# Redesigning a nanobody against a helix-turn-helix regulator

The target was a helix-turn-helix transcriptional regulator from Thermodesulfobacteriota, possibly a single domain of the protein.

Target sequence: MKEPTNVQIIEQNGVPVFAVIPYDEYLQAFPSVEADDDTLIPHEVVSILVDQDCNLVKAWRLHLGLTQKDVASRAGISQAALSQMEKSDNLRTSTLEKLAAAMNLTVEQLTD

Starting nanobody, numbered sequentially along the chain: EVQLVESGGGLVQAGGSLRLSCVASGITSLSPHMAWYRQPPGNERDWVATIGGGSTRYADSVKGRFTVSRDNAKNTLYLQMNSLEPEDTATYYCWDPIKEIWGQGTLVTVSS

The two are predicted to dock like this:
Amino acid sequence: MKEPTNVQIIEQNGVPVFAVIPYDEYLQAFPSVEADDDTLIPHEVVSILVDQDCNLVKAWRLHLGLTQKDVASRAGISQAALSQMEKSDNLRTSTLEKLAAAMNLTVEQLTD
Amino acid sequence: EVQLVESGGGLVQAGGSLRLSCVASGITSLSPHMAWYRQPPGNERDWVATIGGGSTRYADSVKGRFTVSRDNAKNTLYLQMNSLEPEDTATYYCWDPIKEIWGQGTLVTVSS
């Protein structure tokens, strides 16, 4: 475990009011501040959604450069099932969990 | 019509390096998202690396040794392979996930 080592405390009347930490330690402490960590859906994935007029499952797969066969194998489903899921507007949470795991994503990254 | 042609494969000793190229010809340009796959002898094609919208991703087995890049002016995708191991022996394919086309492949053999 690693504690911040370069924290500066600014006091007013003997009371701490501000803390200053190195930016890289700030990012580790608040990883959601960085847009790529907190955004969930990168701009590149959104571009595919728009350009290909597809759902998030397909948009993520294309962004990651994966074939339907590869993702289906990782998810333990048939390629035909994945093809249908990529056309669906309404996927069950259990299905989203399998697909998220297969692509190293979170369920939140596969949902609107 | 778009064709993808890989080149740069060959025989190399373990610890060596190779640079693979994939040229898109016949029409316009590589898609914004491109990937490399490889097929070891007697096995299925496995994902290796993806470049998309300025980001890169790698399979764990090649991370730190392989680098994917592209030169849009030459309409060419590259895979720099360093510290090659006999387990890297495979036919390497470029994959355009948006157009859903494969190259014909280039054989890489790593001898011990």

All structures and effects on binding described here were predicted by computation, and none was measured.

## 1. T50I

The nanobody's Thr50, in CDR2, packed against target Leu64 and hydrogen-bonded to its backbone. Changing it to isoleucine was predicted to impair binding severely, and the starting design remained the parent sequence.

No reliable complex could be modelled. Isoleucine keeps threonine's branched shape but is larger and has no hydroxyl, so the likely cost was a lost hydrogen bond, crowding, or both.

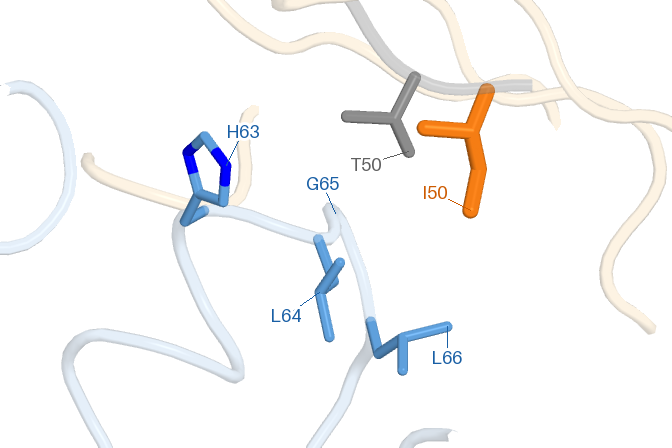
T50I beside target residues His63 to Leu66, with the old side chain gray, the new one orange and the target's residues blue. In every panel, a dashed line is a polar contact in that particular model; the text counts only contacts that most of the models share.

## 2. A35L

Ala35, in CDR1, rested against target Gly65. The leucine variant underperformed badly in silico and was set aside.

Its placement on the target was uncertain. Glycine has no side chain, which lets a partner approach the backbone closely, and a gap that suited alanine's methyl group probably could not hold leucine.

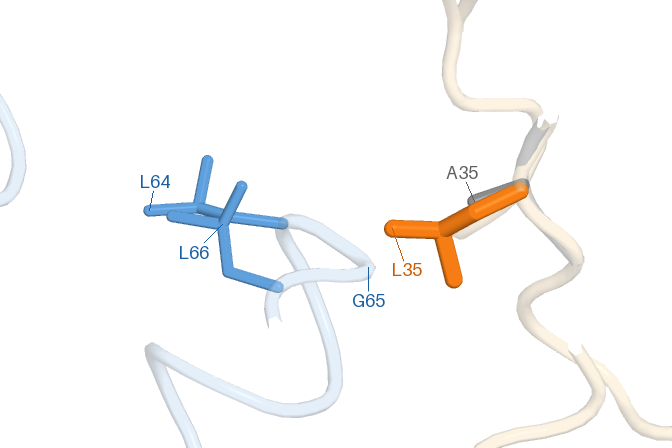
A35L overlaid on the parent's pose, near target Leu64, Gly65 and Leu66.

## 3. G53D + S55T + I98F

In CDR2, Gly53 grazed target Glu44 and Ser55 grazed target His63, while Ile98 in CDR3 made only slight contact with target Gln52 and Leu62. Together, the substitutions were predicted to improve binding greatly, and this variant became the parent sequence.

Phe98 packed against the target's Ile48, Gln52 and Leu62. Target Glu44 gained hydrogen bonds with the Asp53 backbone and with Thr55, and both residues packed against it, as did the nanobody's His33. The aromatic ring plausibly covered a largely hydrophobic patch that isoleucine had hardly reached, while CDR2 gripped Glu44 despite the nearby negative charge of Asp53. This variant alone could not apportion the credit.

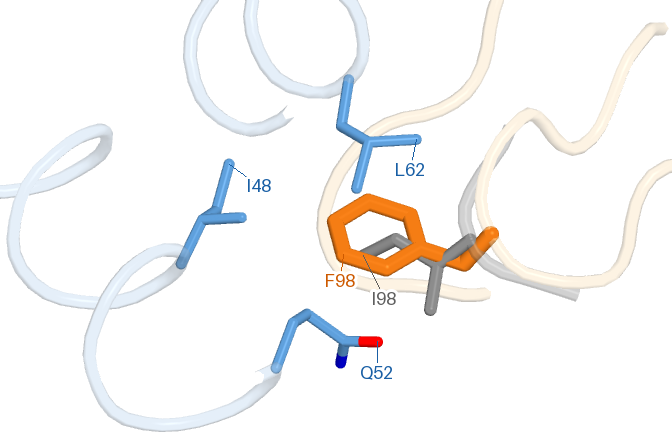
I98F with target Ile48, Gln52 and Leu62.

## 4. W95S

Trp95, in CDR3, packed against target Thr67. With serine in its place, predicted binding was drastically impaired, so tryptophan stayed.

The modelling found no dependable pose. Removing the large indole ring probably took away a surface on which the target's loop rested, and may also have loosened the nanobody's own packing.

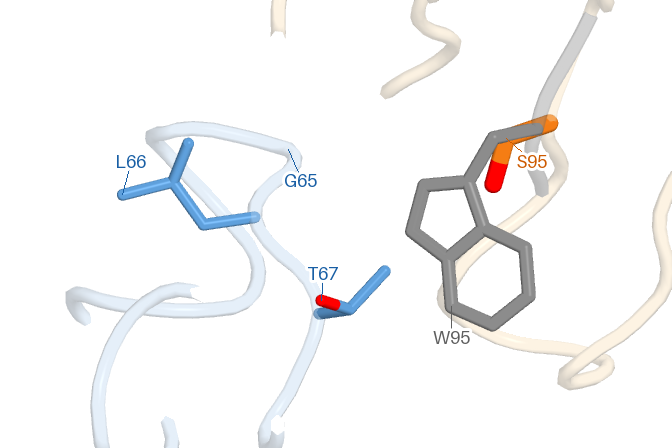
W95S superimposed on the parent's pose, beside target Gly65, Leu66 and Thr67.

## 5. W95Y

Here the same tryptophan, lying against target Thr67, became tyrosine. The variant underperformed the parent sequence in silico and was dropped.

Tyr95 still packed on Thr67, and the nanobody's framework residue Tyr37 picked up a hydrogen bond to the backbone of target Gly65, so the contacts did not explain the decline. The milder penalty than with serine suggested that aromatic bulk mattered, with tryptophan filling the space best.

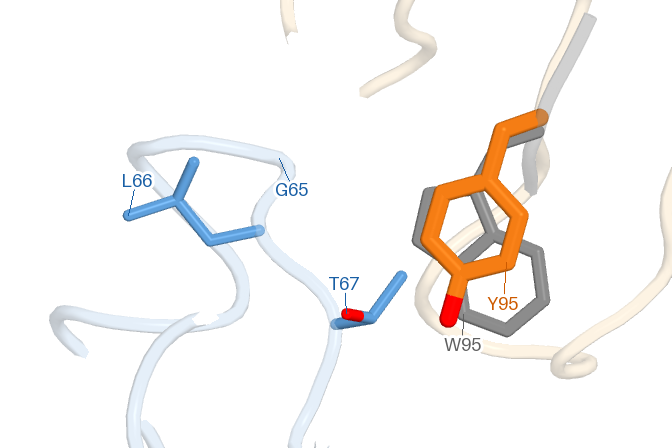
W95Y with target Gly65, Leu66 and Thr67.

## 6. G52D

Gly52, in CDR2, only brushed target Glu44. Aspartate there was predicted to impair binding sharply and was not kept.

No trustworthy complex emerged. The substitution added a side chain where there had been none, along with another negative charge near Glu44. Crowding, repulsion or an altered loop shape could each have contributed.

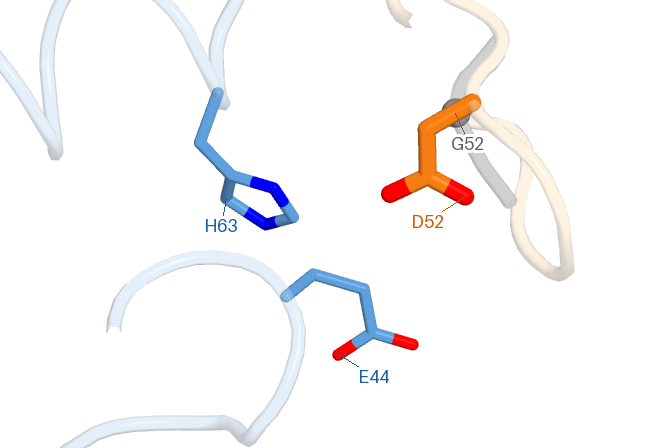
G52D near target Glu44 and His63.

## 7. F98D

Phe98 of CDR3 lay across target Ile48, Gln52 and Leu62. Its replacement by aspartate underperformed by a wide margin in silico, leaving the parent sequence unchanged.

The variant could not be placed with confidence. A short, charged side chain covers little hydrophobic surface and is costly to remove from water, which probably made it a poor partner for this patch.

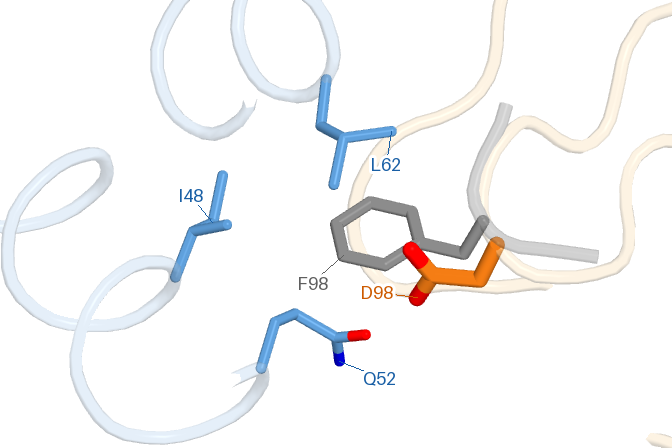
F98D laid onto the parent's pose, with target Ile48, Gln52 and Leu62.

## 8. D53N

The nanobody's Asp53 packed against target Glu44 and hydrogen-bonded to it through the backbone, with the two negative charges close together. Substituting neutral asparagine was predicted to impair binding greatly, and aspartate was retained.

Asn53 still packed on Glu44, but the backbone hydrogen bond disappeared, as did the contact from His33 and the hydrogen bond from Thr55 to that same target residue. Aspartate may have held CDR2 in a shape that served several contacts. Relieving an apparent charge conflict did not make up for losing them.

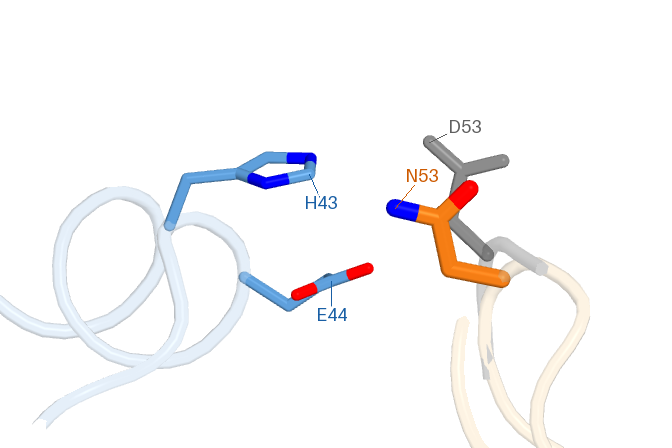
D53N beside target His43 and Glu44.

## 9. G54N

Gly54, in CDR2, sat at the edge of contact with target Glu44. Asparagine left predicted binding essentially unchanged, and the parent sequence kept its glycine.

Asn54 formed a backbone hydrogen bond with Glu44, yet this brought no clear gain. Asparagine can adopt some of the turn conformations that suit glycine, which may be why it was tolerated.

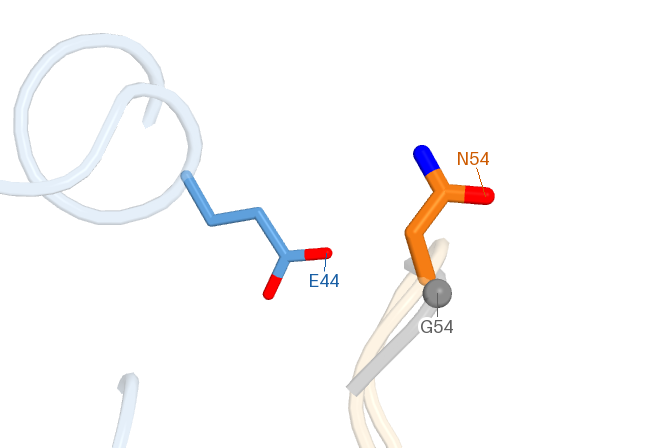
G54N with target Glu44.

## 10. G52L + D53E + T55Q

These CDR2 positions all faced target Glu44: Gly52 touched it lightly, while Asp53 and Thr55 packed against it and hydrogen-bonded to it. In silico, the combination underperformed heavily and was discarded.

It yielded no credible pose. Every substitution enlarged a residue, so the loop may no longer have fitted around Glu44, although no single change could be blamed.

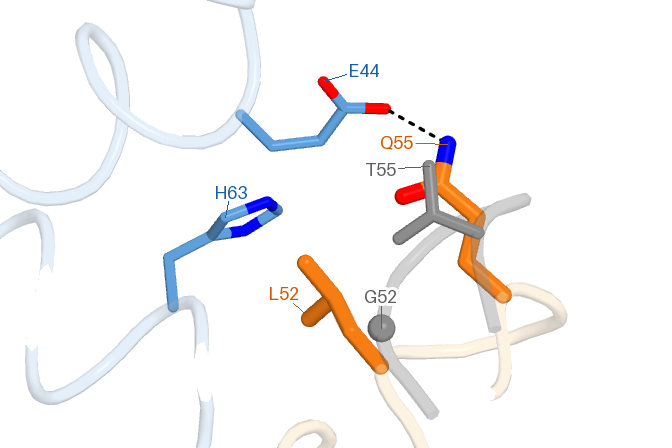
G52L and T55Q near target Glu44 and His63.

## 11. D53N + W95Y + F98H

In the parent sequence, Asp53 engaged target Glu44, Trp95 supported target Thr67, and Phe98 covered target Ile48, Gln52 and Leu62. Changing them together was predicted to impair binding severely, and none of the changes was carried forward.

The binding pose was unresolved. D53N and W95Y had each underperformed alone, so the result said little about His98, though its smaller, more polar ring would be expected to suit a hydrophobic patch less well.

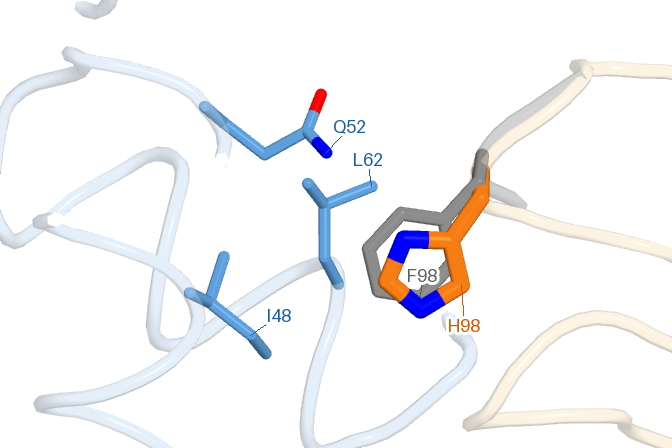
F98H overlaid on the parent's pose, with target Ile48, Gln52 and Leu62.

## 12. G52N

The nanobody's Gly52, in marginal contact with target Glu44, was changed to asparagine. This variant fell far below the parent sequence in silico, so glycine stayed.

Asn52 only skimmed target Glu44 and His63. Meanwhile, Glu44 lost its hydrogen bonds with the nanobody's Asp53 and Thr55, and its packing with His33. Since neutral asparagine was damaging as well as aspartate, charge alone could not explain the sensitivity of position 52. It probably required glycine's small size or backbone freedom.

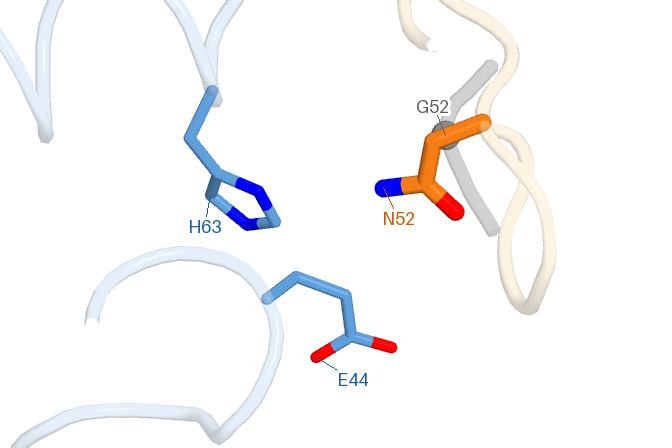
G52N with target Glu44 and His63.

## 13. T55S

Thr55 packed against target Glu44 and hydrogen-bonded to it. Restoring the original serine was predicted to improve binding, and this variant became the parent sequence.

Ser55 kept the hydrogen bond without the packing, and the nanobody's Asp53 no longer held its charge close to Glu44. Removing a methyl group may have let the loop settle with less repulsion. The large gain in variant 3 therefore appeared to come from G53D, I98F or both, which remained in place.

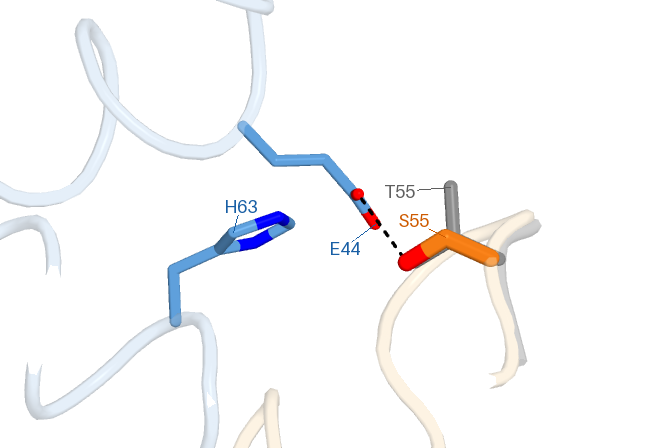
T55S beside target Glu44 and His63.

## 14. T50I + D53Y + F98R

The nanobody's Thr50 hydrogen-bonded to the backbone of target Leu64 and packed on Leu64 and Gly65. Asp53 made its backbone hydrogen bond to target Glu44, and Phe98 covered target Ile48, Gln52 and Leu62. The combined variant underperformed markedly in silico and was abandoned.

No convincing complex was obtained. T50I had already been very damaging in the starting design and might have sufficed here. Bulk at position 53 and charge at position 98 were plausible further costs, but were not isolated.

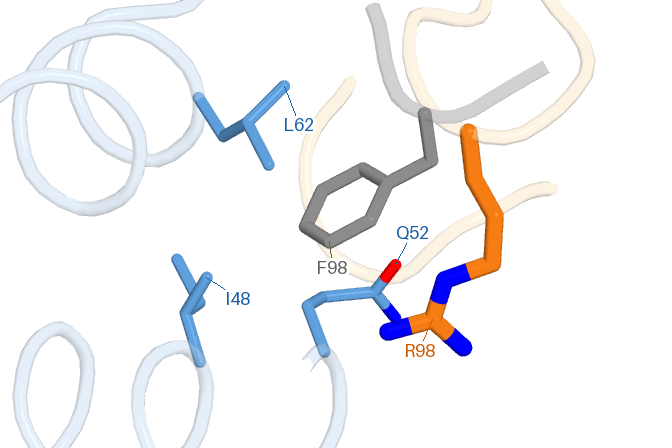
F98R superimposed on the parent's pose, near target Ile48, Gln52 and Leu62.

## 15. S55N

Ser55, in CDR2, hydrogen-bonded to target Glu44. Asparagine at this position was predicted to impair binding, and serine was kept.

Asn55 lost the hydrogen bond and hardly touched Glu44, while the nanobody's Asp53 again packed against that residue with the like charges close together. Taken with the threonine result, this suggested that a small hydroxyl-bearing side chain best positioned the loop.

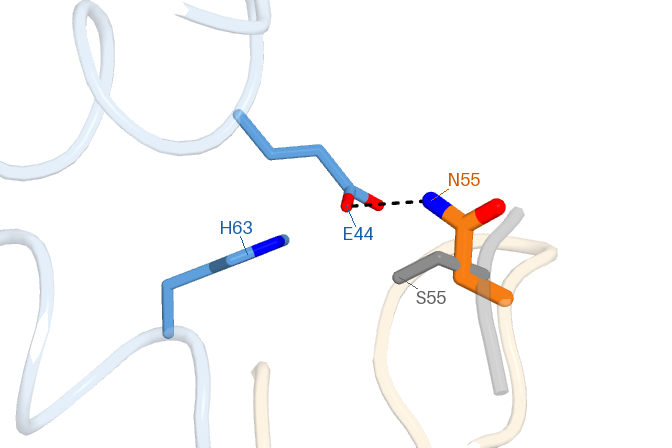
S55N with target Glu44 and His63.

## 16. R57Y

Arg57, in CDR2, packed against target Leu64. Its hydrogen bond to target His63, seen in the starting design, was absent in the current parent. The tyrosine variant outperformed in silico and took over as the parent sequence.

Tyr57 packed against both His63 and Leu64 and hydrogen-bonded to His63. A rigid ring with a polar tip probably matched this mixed polar and hydrophobic surface better than a flexible, charged arginine did.

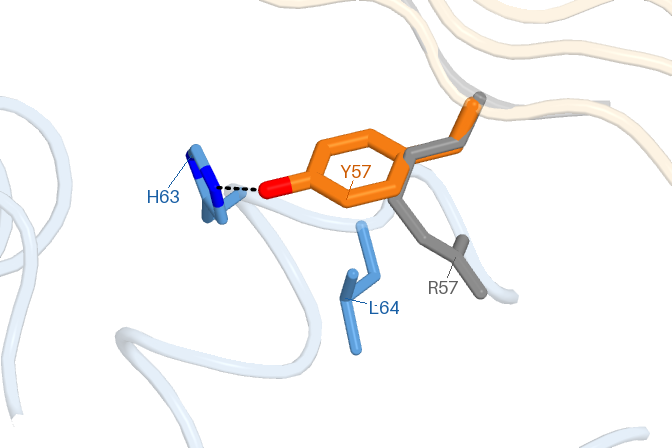
R57Y against target His63 and Leu64.

## 17. T56I

Thr56, in CDR2, had no persistent contact with the target. Isoleucine made no appreciable difference to predicted binding and was not adopted.

Ile56 likewise made no lasting contact, which probably explained the tolerance. The nanobody's Gly54 gained a backbone hydrogen bond to target Glu44, but as in variant 9, a bond from that position brought no evident benefit.

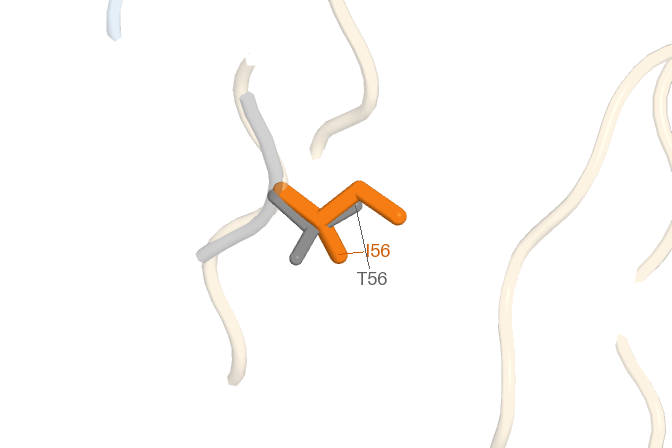
T56I, with no target residue near enough to be drawn.

## 18. H33S + S55K + F98M

His33, in CDR1, packed against target Glu44, Ile48 and His63 and hydrogen-bonded to the His63 backbone. The nanobody's Ser55 bonded to Glu44, and its Phe98 lay on target Ile48, Gln52 and Leu62. This variant underperformed in silico, and the parent sequence stood.

Ser33 kept the His63 contacts but lost Glu44 and Ile48. Lys55 packed on target Pro42 instead of pairing with Glu44, and Met98 reached Ile48 and Gln52 but not Leu62. Elsewhere, the nanobody's Pro97 gained packing on Leu62 and its Tyr37 bonded to the backbone of target Gly65, while Thr50 lost contact with Gly65. Thinner coverage of Glu44 and the hydrophobic patch was a likely cause, though the substitutions could not be judged separately.

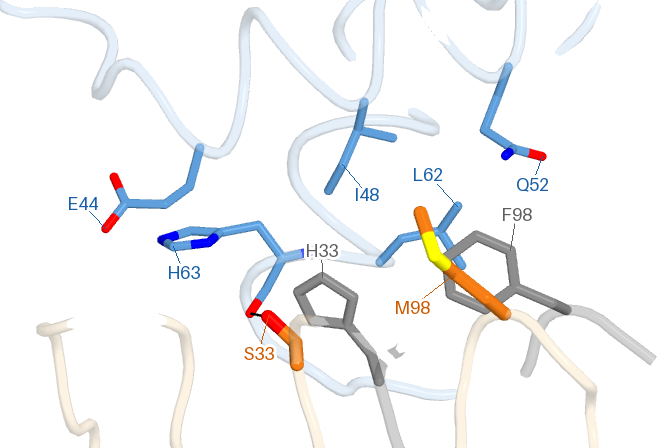
H33S and F98M with target Glu44, Ile48, Gln52, Leu62 and His63.

## The final design

The best design was variant 16, which carried G53D + R57Y + I98F relative to the start. It had a confidently modelled interface and far outperformed the starting nanobody in silico.

Final sequence: EVQLVESGGGLVQAGGSLRLSCVASGITSLSPHMAWYRQPPGNERDWVATIGDGSTYYADSVKGRFTVSRDNAKNTLYLQMNSLEPEDTATYYCWDPFKEIWGQGTLVTVSS

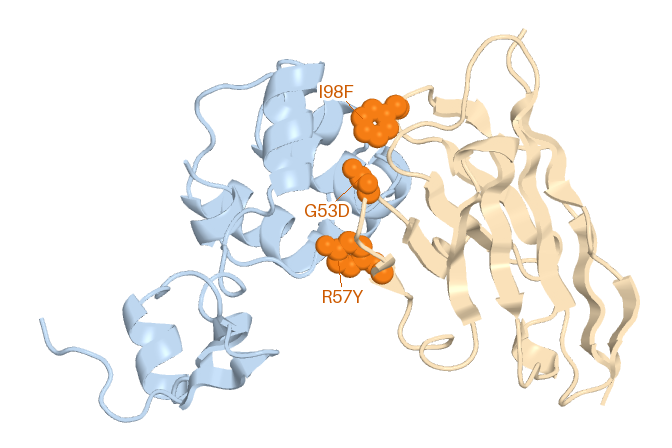
The whole final complex, with the target pale blue, the nanobody pale orange and the side chains that differ from the start as orange spheres.

## What the predictions favored

Along the target's Leu64 to Thr67 stretch, the predictions favored a close fit: small Ala35 against Gly65, Thr50 hydrogen-bonding to the Leu64 backbone, and bulky Trp95 against Thr67. The nanobody's Pro97 also packed on Gly65. Its framework contributed Trp47 on Leu66, Trp102 on Thr67, and Tyr37 bonding to the Thr67 backbone and to Asp70, although these positions and Pro97 were never varied.

On the target's Ile48, Gln52 and Leu62 patch, the predictions favored a large hydrophobic ring, Phe98. Target His63 and Leu64 suited an aromatic residue that could also hydrogen-bond, Tyr57, while the nanobody's His33 spanned target Glu44, Ile48 and His63. Around Glu44, the preferred arrangement was a compact CDR2 with Gly52, Asp53 bonding through its backbone, and the small hydroxyl of Ser55. Positions 54 and 56 each tolerated the substitution tried, without gain.

The changes to avoid, by these predictions, were added bulk at nanobody positions 35, 52 and 55, isoleucine at 50, a smaller residue at 95, and charge at 98. They also argued against swapping Asp53 for asparagine merely because it lay near another acid, since the contacts of the whole loop appeared to matter more than that charge pair.